# Substitutions in an antibody Fv against a B box-type domain-containing protein

The starting design is an antibody Fv modelled with both its heavy chain (HC) and light chain (LC) against a B box-type domain-containing protein from Pentapetalae. All structures and binding changes here are computed predictions, not observations.

Starting design: VH: EVQLLESGGGVVQPGGSLRLSCAASGFTLSRFRMNWVRQAPGRGLEWVSAISSYSGSTYYADSVKGRFTISRDNSKNTLYLQMNSLRAEDTAVYYCAKFMILWFSPSVTGYGDYWGQGTLVTVSS VL: DIVMTQSPLSLPVTPGEPASISCRSSQSPVENITITFLDWYLQKPGQSPQLLIYLLFARFSGVPDRFSGSGSGTDFTLKISRVEAEDVGVYYCMQDHGSTYTFGQGTRLEIK

Target: MEGGGGCGVKPAWLERLTAEESFFAVCGAHQRRRKKNEKNIFCLLCCQSFCPHCLPSHQSHPLLQVRRYVYQDVIRLDDLEKLIDCSYIQPYTINSAKVIFLNQRTQSRSSCKGSANYCFTCDRILQAPHSFCSLSCKVSLCSCTSILIF

Folding the sequences together gives this model.
């Protein structure tokens, strides 16, 4: 539980982003397009994912692009850090870009080495000084009020 | 309590160099994306450069790419802009800025948009 | 190479009357799937810029509700329902283009 200095107001779209299950599903309206027909864009205003061909329906809306790496969704750190404080979320380097994972991942068990550093939410082993393996783990632990106008 | 204070401006001839500094207080500079924005006399705002929080990746406007280098020193909580091969069109007030973010950890003062007062760079023959 | 074009560049207004400032992005939504966030800033005479509107339409803390932002396509609008003397200054839109940012040229609002 965070102290009286509190988190900033949690945006409603933030929990919706981490809960979205349809990233990279084929868009029903554009399944014949063969390219760019997977839902890899999240609209912060509409709180839903869509494919690049659906972009005209979300013109001028604030958007985030989601990327997939080995069956896992990631967001570029540079994109997300303009919206939220990404402190203590462990970044990873994928294709020469720093990213964070949207959700937790299964970790192969290795022997405990004593002073190992763990994700506060899912116990994945992390490099110090990080406390969260993913965005969803940080979002789920924060108890701030989600009274956000947007 | 949050303050950004630019320094290092002055008069320099074309082709010269200057290094601008931005001392931050009231927050930890390295936890946020930091920016340089300039404003030529009587003109509008122009974004110049940014440095990412943890990654340290750097970005530049096309007008300064190859001539300017953004950096920071976390031990001094200070942002820098190294300006080389200066031209008359680089004459401007230079601001350092931290743009607003929507959600932050409670142990860090991260709410708000912060700008310094600016430092003047004049490039003249 | 994104260009933000503001209109008008100069806006004289009688106090109490509405004002509207437009901003157009050269970015094509179909060809460029960049993360797009649009903000509005006010620079009052002799001051550093200050944030008015972020994420298209959200008012920053302390900004009066007479200010509103909207957008359609690549066109964005800042409206002031009734201009007051304290609103004098230069208004800028700023668009986030993933790794970079672009400001509009500015709209100078003046009292007639």
């Amino acid at each position: 539980m965070e102290g009286g200095g509190g988190c900033g107001v949690k945006p409603a779209w933030l929990e919706r982003l981490t809960a979205e299950e349809s990233f990279f599903a084929v868009c029903g309206a554009h399944q014949r397009r063969r390219k760019k027909n997977e839902k890899n864009i999240f609209c912060l205003l509409c709180c839903q994912s869509f494919c690049p061909h659906c972009l005209p329906s979300h013109q001028s809306h604030p958007l985030l692009q989601v990327r997939r790496y080995v069956y896992q969704d990631v967001i570029r750190l540079d994109d997300l850090e303009k919206l939220i404080d990404c402190s203590y979320i462990q970044p990873y380097t994928i294709n020469s870009a720093k990213v964070i994972f949207l959700n937790q991942r299964t970790q192969s068990r290795s022997s405990c080495k004593g002073s190992a550093n763990y994700c506060f939410t899912c116990d994945r082993i992390l490099q110090a000084p990080h406390s969260f393996c993913s965005l969803s783990c940080k979002v789920s632990l924060c108890s701030c009020t989600s009274i956000l106008i947007f | 309590e949050v303050q950004l204070l630019e320094s290092g401006g002055g008069v320099v001839q074309p082709g010269g160099s200057l290094r601008l500094s931005c001392a931050a207080s009231g927050f930890t500079l390295s936890r946020f994306r930091m920016n340089w924005v300039r404003q030529a006399p009587g003109r509008g705002l122009e974004w110049v450069s940014a440095i990412s929080s943890y990654s340290g990746s750097t970005y530049y406007a096309d007008s300064v790419k190859g001539r300017f280098t953004i950096s920071r020193d976390n031990s001094k909580n200070t942002l820098y802009l190294q300006m080389n091969s200066l031209r008359a069109e680089d004459t401007a007030v230079y601001y350092c800025a931290k743009f607003m973010i929507l959600w932050f950890s409670p142990s860090v003062t991260g709410y708000g948009d912060y700008w310094g007062q600016g430092t003047l760079v004049t490039v003249s023959s | 190479d994104i260009v933000m074009t503001q209109s008008p560049l100069s806006l004289p207004v009688t106090p109490g009357e509405p004002a509207s400032i437009s901003c157009r992005s050269s970015q094509s939504p179909v060809e460029n799937i960049t993360i797009t966030f649009l903000d509005w800033y006010l620079q009052k005479p002799g001051q550093s810029p200050q944030l008015l509107i972020y994420l298209l339409f959200a008012r920053f803390s302390g900004v009066p509700d007479r200010f509103s932002g909207s957008g359609s396509g690549t066109d964005f609008t800042l409206k002031i329902s009734r201009v007051e003397a304290e609103d004098v200054g230069v208004y800028y839109c700023m668009q986030d283009h993933g790794s970079t940012y672009t400001f509009g040229q500015g709209t100078r609002l003046e009292i007639k």

Numbering is sequential along each chain, and residues without an HC or LC label are the target's. CDR-H3 runs along Leu83 to Asp85 and sets HC Trp103 among Pro11, Leu14, Ile84 and Val139. HC Arg31 and HC Arg33 form salt bridges with Asp85 and Glu81, while CDR-L1 covers Pro62 to Leu64.

## Trial 1: HC I101T, LC P29R/Y101T

In the parent, the best design so far, HC Ile101 lies against Lys82 to Asp85, LC Pro29 rests on Gln59, and LC Tyr101 grazes Lys82. With these substitutions, the Fv is predicted to bind far less tightly. No reliable pose emerges. Losing hydrophobic contact at HC 101 may contribute, but the three effects cannot be separated.

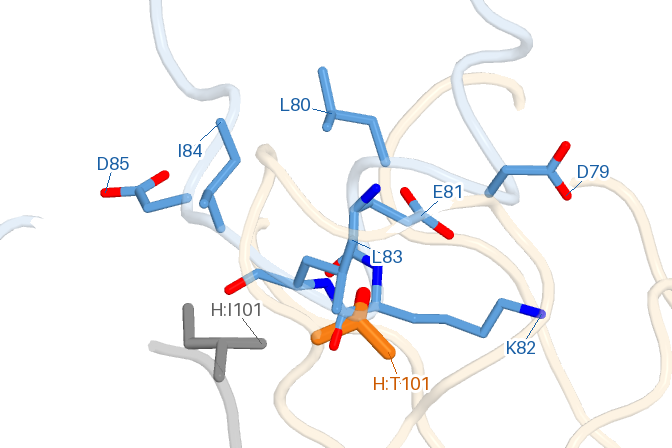
HC I101T overlaid on the parent's pose near Lys82 to Asp85, with the old side chain gray, the new one orange and target residues blue. The close-ups each come from a single predicted structure, whose polar contacts are dashed; the text goes by what most predictions agree on, which may be fewer bonds.

## Trial 2: HC I101G/F104I, LC F37Y

HC Ile101 contacts Lys82 to Asp85, HC Phe104 meets Cys7, Gly8 and Asp85, and LC Phe37 sits on Pro62 and Leu83. With the replacements in place, the Fv is expected to fall far short of the parent. Its placement is uncertain. Plausibly, glycine leaves a cavity, or the tyrosine hydroxyl suits a nonpolar patch poorly.

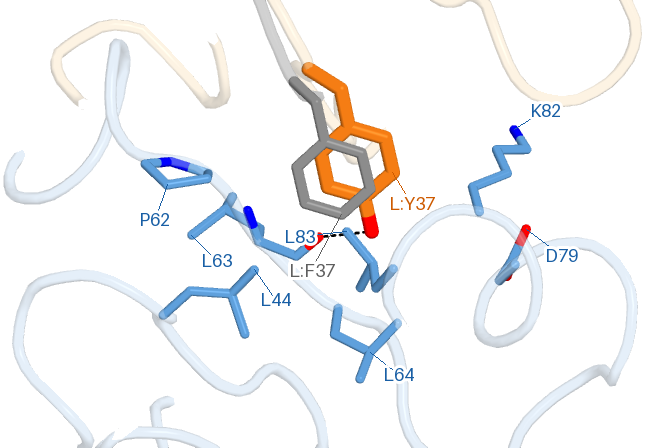
LC F37Y with Pro62, Leu63, Leu64 and Leu83.

## Trial 3: HC S105Y

HC Ser105 hydrogen-bonds to Asp85 and Lys138. The change is to tyrosine, and the predicted effect is a far looser hold. The variant has no dependable pose, which suggests that a bulky ring cannot fit where the small hydroxyl sits between charged groups.

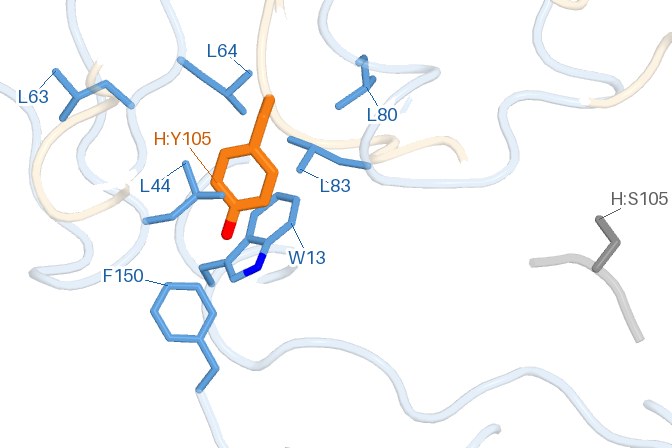
HC S105Y overlaid on the parent's pose, with Trp13, Leu44, Leu80 and Leu83.

## Trial 4: HC Y111E

HC Tyr111, in CDR-H3, has no lasting contact with the target. Glutamate here probably makes a better binder, according to the prediction, and is carried forward.

HC Glu111 makes no steady contact either. Elsewhere, HC Ser55 gains a hydrogen bond to Asp78, and HC Trp103 reaches Gly8 as HC Phe104 leaves Cys7 and Gly8. The benefit is presumably indirect, through loop shape or charge.

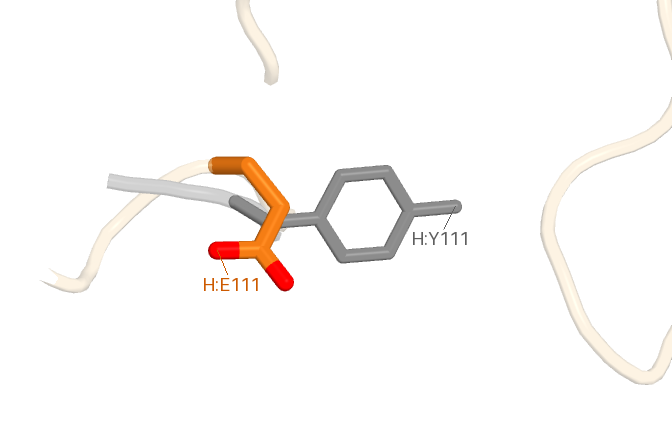
HC Y111E, with no target residue near enough to draw.

## Trial 5: HC Y54I, LC V30I/S99D

HC Tyr54 rests on Leu77, Cys86 and Ser87 and hydrogen-bonds to Ser87. LC Val30 only brushes Leu55, as LC Ser99 does Lys82. With these substitutions, the Fv is predicted to bind far more tightly, and it becomes the parent.

HC Ile54 keeps Leu77 and Cys86 but releases Ser87, while LC Ile30 remains peripheral. LC Asp99 forms a salt bridge with Arg76, despite the like charge of nearby Asp79. HC Tyr59 also bonds to Arg76, and LC Thr34 pairs backbones with Gln65. These polar links may explain the gain, though no substitution is tested alone here.

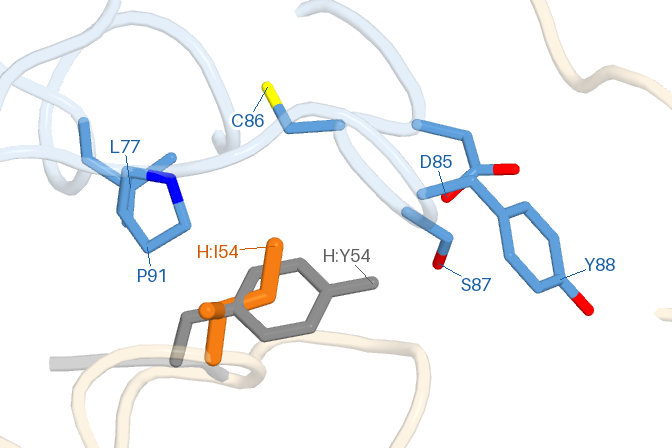
HC Y54I with Leu77, Cys86 and Ser87.

## Trial 6: HC I101L, LC E31N/I35M

HC Ile101 touches Leu83 to Asp85, LC Glu31 skims Lys36, and LC Ile35 nestles among Leu64, Asp79, Lys82 and Leu83. With all three replaced, the Fv is expected to underperform the parent.

HC Leu101 and LC Met35 keep the same partners, and LC Asn31 has no steady one. However, LC Thr34 and LC Thr36 lose their backbone bonds to Gln65 and Leu63, suggesting that CDR-L1 fits this target strand less well.

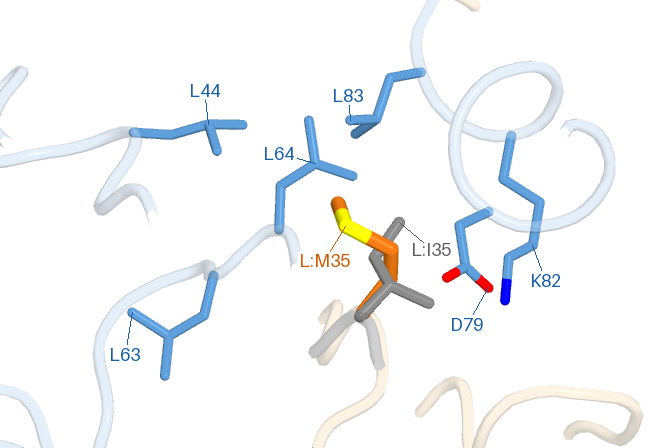
LC I35M among Leu64, Asp79, Lys82 and Leu83.

## Trial 7: HC F104G

HC Phe104 leans on Asp85. Removing its side chain leaves the predicted hold about the same, and the parent is retained. Glycine makes only glancing contact with Cys7, Gly8 and Asp85, so the ring seems to contribute little.

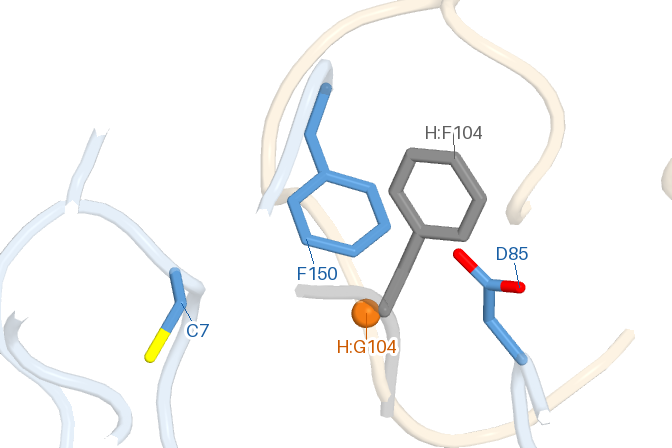
HC F104G with Cys7, Asp85 and Phe150.

## Trial 8: HC S53K/M100Q, LC T36V

HC Ser53 bonds to Glu81 through both backbone and hydroxyl, HC Met100 grazes Lys82, and LC Thr36 lies on Leu63 and pairs with its backbone. The computed verdict is probably a much worse binder.

HC Lys53 keeps only the backbone bond, with no salt bridge, and HC Gln100 still grazes Lys82. LC Val36 loses the Leu63 pairing, and the bonds from LC Thr34 to Gln65 and HC Ser57 to Asp78 also go. Lost hydrogen bonding on both chains is the likely cost.

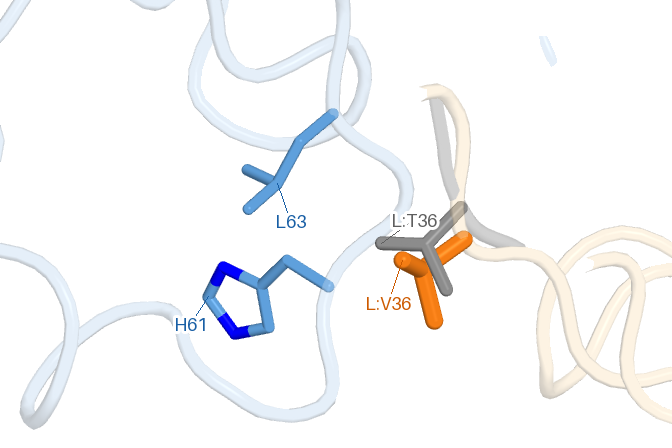
LC T36V beside His61 and Leu63.

## Trial 9: HC I101V/F104G, LC G98N

HC Ile101 contacts Leu83 to Asp85, HC Phe104 touches Asp85, and the LC Gly98 backbone bonds to Lys82. With these substitutions, the Fv is predicted to bind more tightly, and all three are kept.

HC Val101 holds Ile84 and Asp85, HC Gly104 pairs backbones with Gly8, and LC Asn98 preserves the Lys82 bond. HC Phe32 gains contact with Asp85, and HC Arg33 adds contacts with Asp78 and Glu81. Smaller side chains may let the loops settle closer. Since HC F104G alone is neutral, the gain probably requires at least one of its companions.

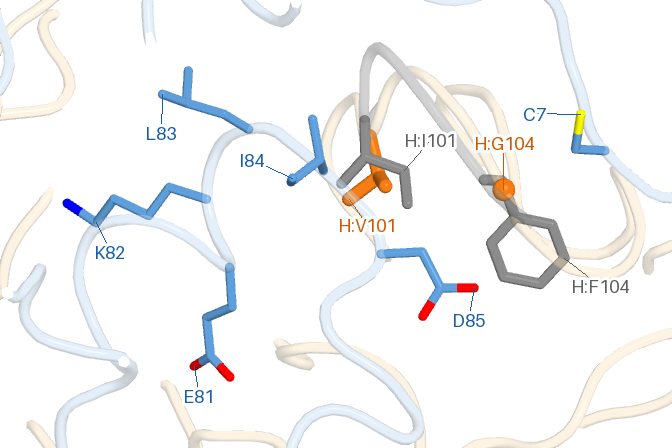
HC I101V/F104G with Cys7 and Glu81 to Asp85.

## Trial 10: HC R33S/S52Q, LC D99N

HC Arg33 forms a salt bridge with Glu81 and touches Asp78 and Lys82, HC Ser52 brushes Asp78 and Glu81, and LC Asp99 pairs with Arg76. With the replacements in place, the Fv is expected to trail the parent by a wide margin.

HC Ser33 and HC Gln52 make only faint contact, and LC Asn99 bonds to Lys82 instead. Both salt bridges disappear, a likely cause, along with the bond from HC Tyr59 to Arg76.

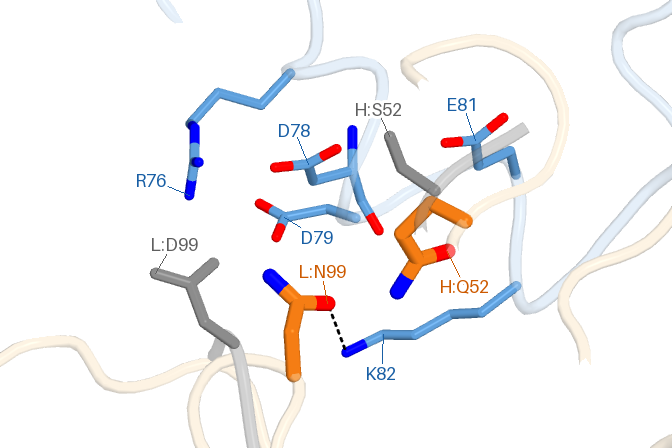
LC D99N and HC S52Q with Arg76, Asp78, Glu81 and Lys82.

## Trial 11: HC R31K/R33S/V101S

HC Arg31 engages Asp85 and Ser87, HC Arg33 pairs with Glu81, and HC Val101 rests on Ile84 and Asp85. Changing all three gives a far looser predicted hold, with no trustworthy pose. The set repeats two features of earlier losses, serine at HC 33 and a polar residue at HC 101, and either could be responsible.

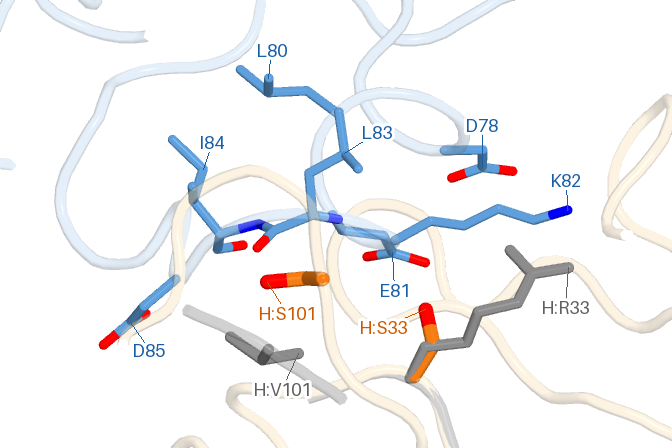
HC R33S/V101S overlaid on the parent's pose, with Asp78, Glu81, Ile84 and Asp85.

## Trial 12: LC F57L/A58K/R59Y

In CDR-L2, LC Phe57 contacts Leu45, while LC Ala58 and LC Arg59 have no steady partner. The set is computed to be probably neutral, and the parent stays.

LC Leu57 and LC Lys58 make no lasting contact, and LC Tyr59 just reaches Pro11. LC Leu55 trades Leu44 for Leu83. This stretch seems to carry little of the interface.

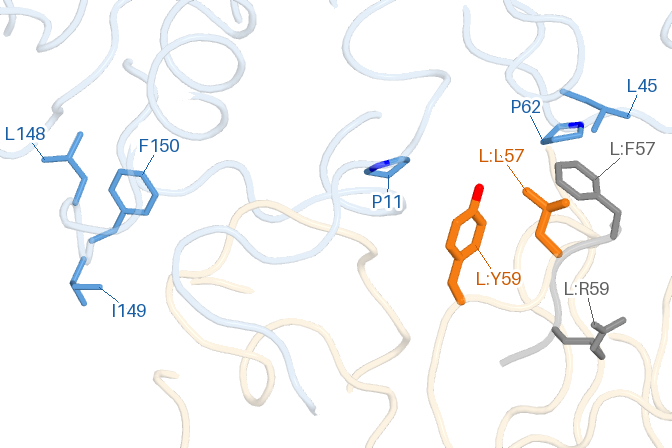
LC F57L/R59Y with Pro11, Leu45, Pro62 and Phe150.

## Trial 13: HC G104L

HC Gly104 shares a backbone hydrogen bond with Gly8. With leucine, the Fv is predicted to bind about as tightly, so glycine stays. HC Leu104 gives up that bond and leans on Asp85, while HC Ser105 gains bonds to Asp85 and Lys138. The gains and losses may cancel.

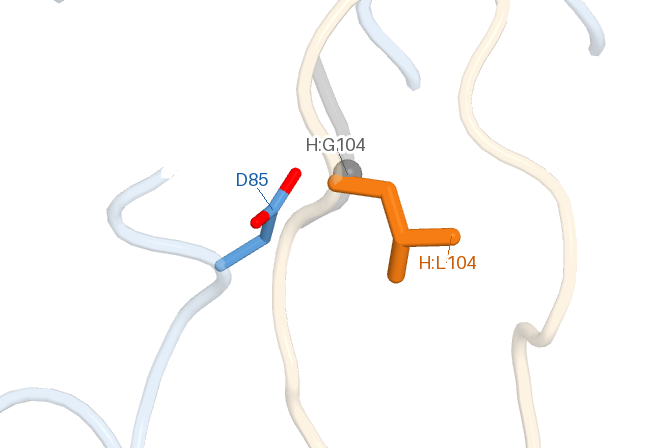
HC G104L beside Asp85.

## Trial 14: HC G104F, LC I35V/T36N

HC Gly104 bonds to Gly8, LC Ile35 touches Leu64, Asp79, Lys82 and Leu83, and LC Thr36 pairs with Leu63. With these substitutions in place, the Fv is expected to underperform the parent.

HC Phe104 returns to Asp85, LC Val35 keeps only Asp79, and LC Asn36 turns to the Gln59 backbone. Because HC 104 tolerates both large and small residues, the weakened CDR-L1 contacts are the likelier cause.

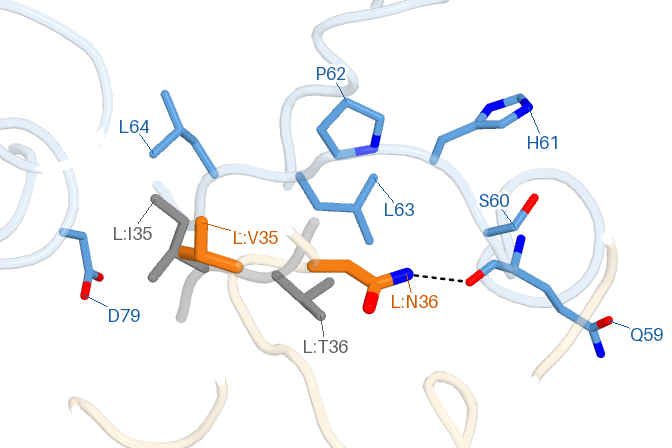
LC I35V/T36N with Gln59, Leu63, Leu64 and Asp79.

## Trial 15: LC A58L

LC Ala58 has no stable target contact. The change to leucine makes the modelled hold neither clearly tighter nor looser, and it is not kept. Leucine finds no partner either, so its extra bulk apparently goes unused.

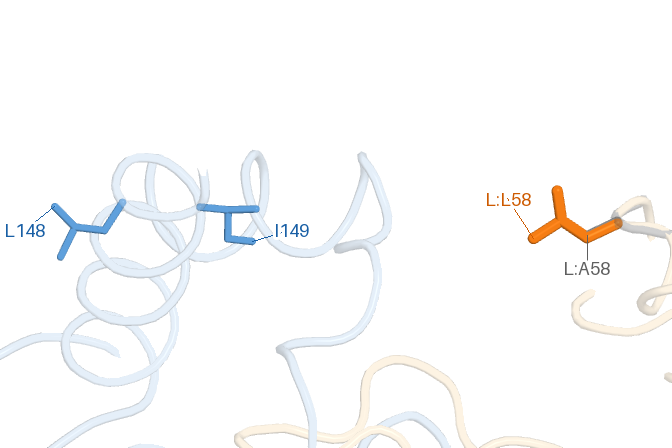
LC A58L with Leu148 and Ile149.

## Trial 16: LC I30V

LC Ile30 rests on the target's Leu55. Reverting to valine is probably neutral by the prediction, and isoleucine stays. Valine only skims Leu55, implying that this contact matters little and that the gain in trial 5 owes more to HC Y54I, LC S99D or both.

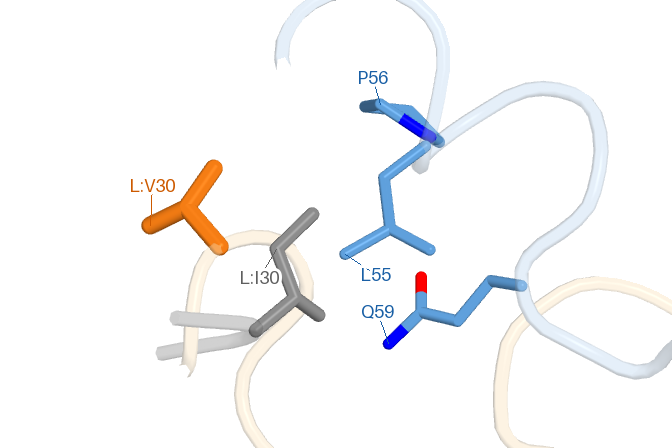
LC I30V with the target's Leu55, Pro56 and Gln59.

## Combined design: HC Y54I/I101V/F104G/Y111E, LC V30I/G98N/S99D

The best design comes from trial 9 and includes the substitutions of trials 4 and 5. It has a confidently modelled interface and is predicted to bind far more tightly than the start.

Final design: VH: EVQLLESGGGVVQPGGSLRLSCAASGFTLSRFRMNWVRQAPGRGLEWVSAISSISGSTYYADSVKGRFTISRDNSKNTLYLQMNSLRAEDTAVYYCAKFMVLWGSPSVTGEGDYWGQGTLVTVSS VL: DIVMTQSPLSLPVTPGEPASISCRSSQSPIENITITFLDWYLQKPGQSPQLLIYLLFARFSGVPDRFSGSGSGTDFTLKISRVEAEDVGVYYCMQDHNDTYTFGQGTRLEIK

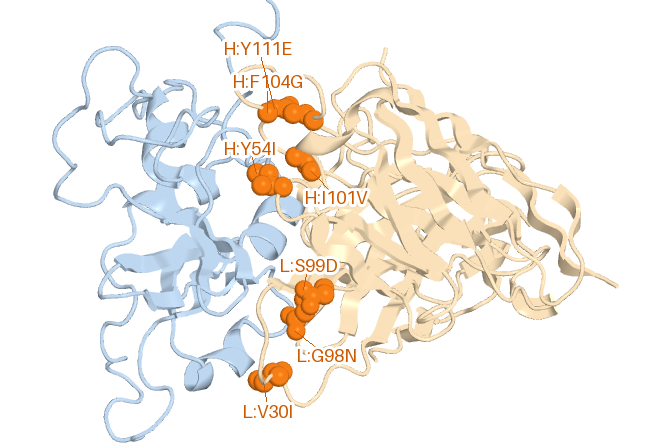
The final complex, with the target pale blue, the Fv pale orange and side chains that differ from the start as orange spheres.

## What the predictions favor

The predictions favor charged and small polar side chains facing the target's Arg76 to Ser87 stretch: arginines at HC 31 and HC 33 for Asp85 and Glu81, aspartate at LC 99 for Arg76, and serine at HC 53. Beside these, they favor compact, branched hydrophobic residues, valine or isoleucine at HC 101 and isoleucine at HC 54. HC Trp103 looks like the main hydrophobic anchor, although it is never varied. On the light chain, LC Ile35 fills the space by Leu64 and Leu83, while LC Thr34 and LC Thr36 pair with the Leu63 to Gln65 strand.

HC 104, LC 30 and LC 57 to 59 tolerate the changes tried, and glutamate is preferred to tyrosine at HC 111 without steady contact. The clearest thing to avoid is a bulky ring in place of HC Ser105. On the evidence of combined substitutions only, the predictions also disfavor glycine or polar residues at HC 101, removal of the salt bridges, and disruption of the CDR-L1 backbone pairing.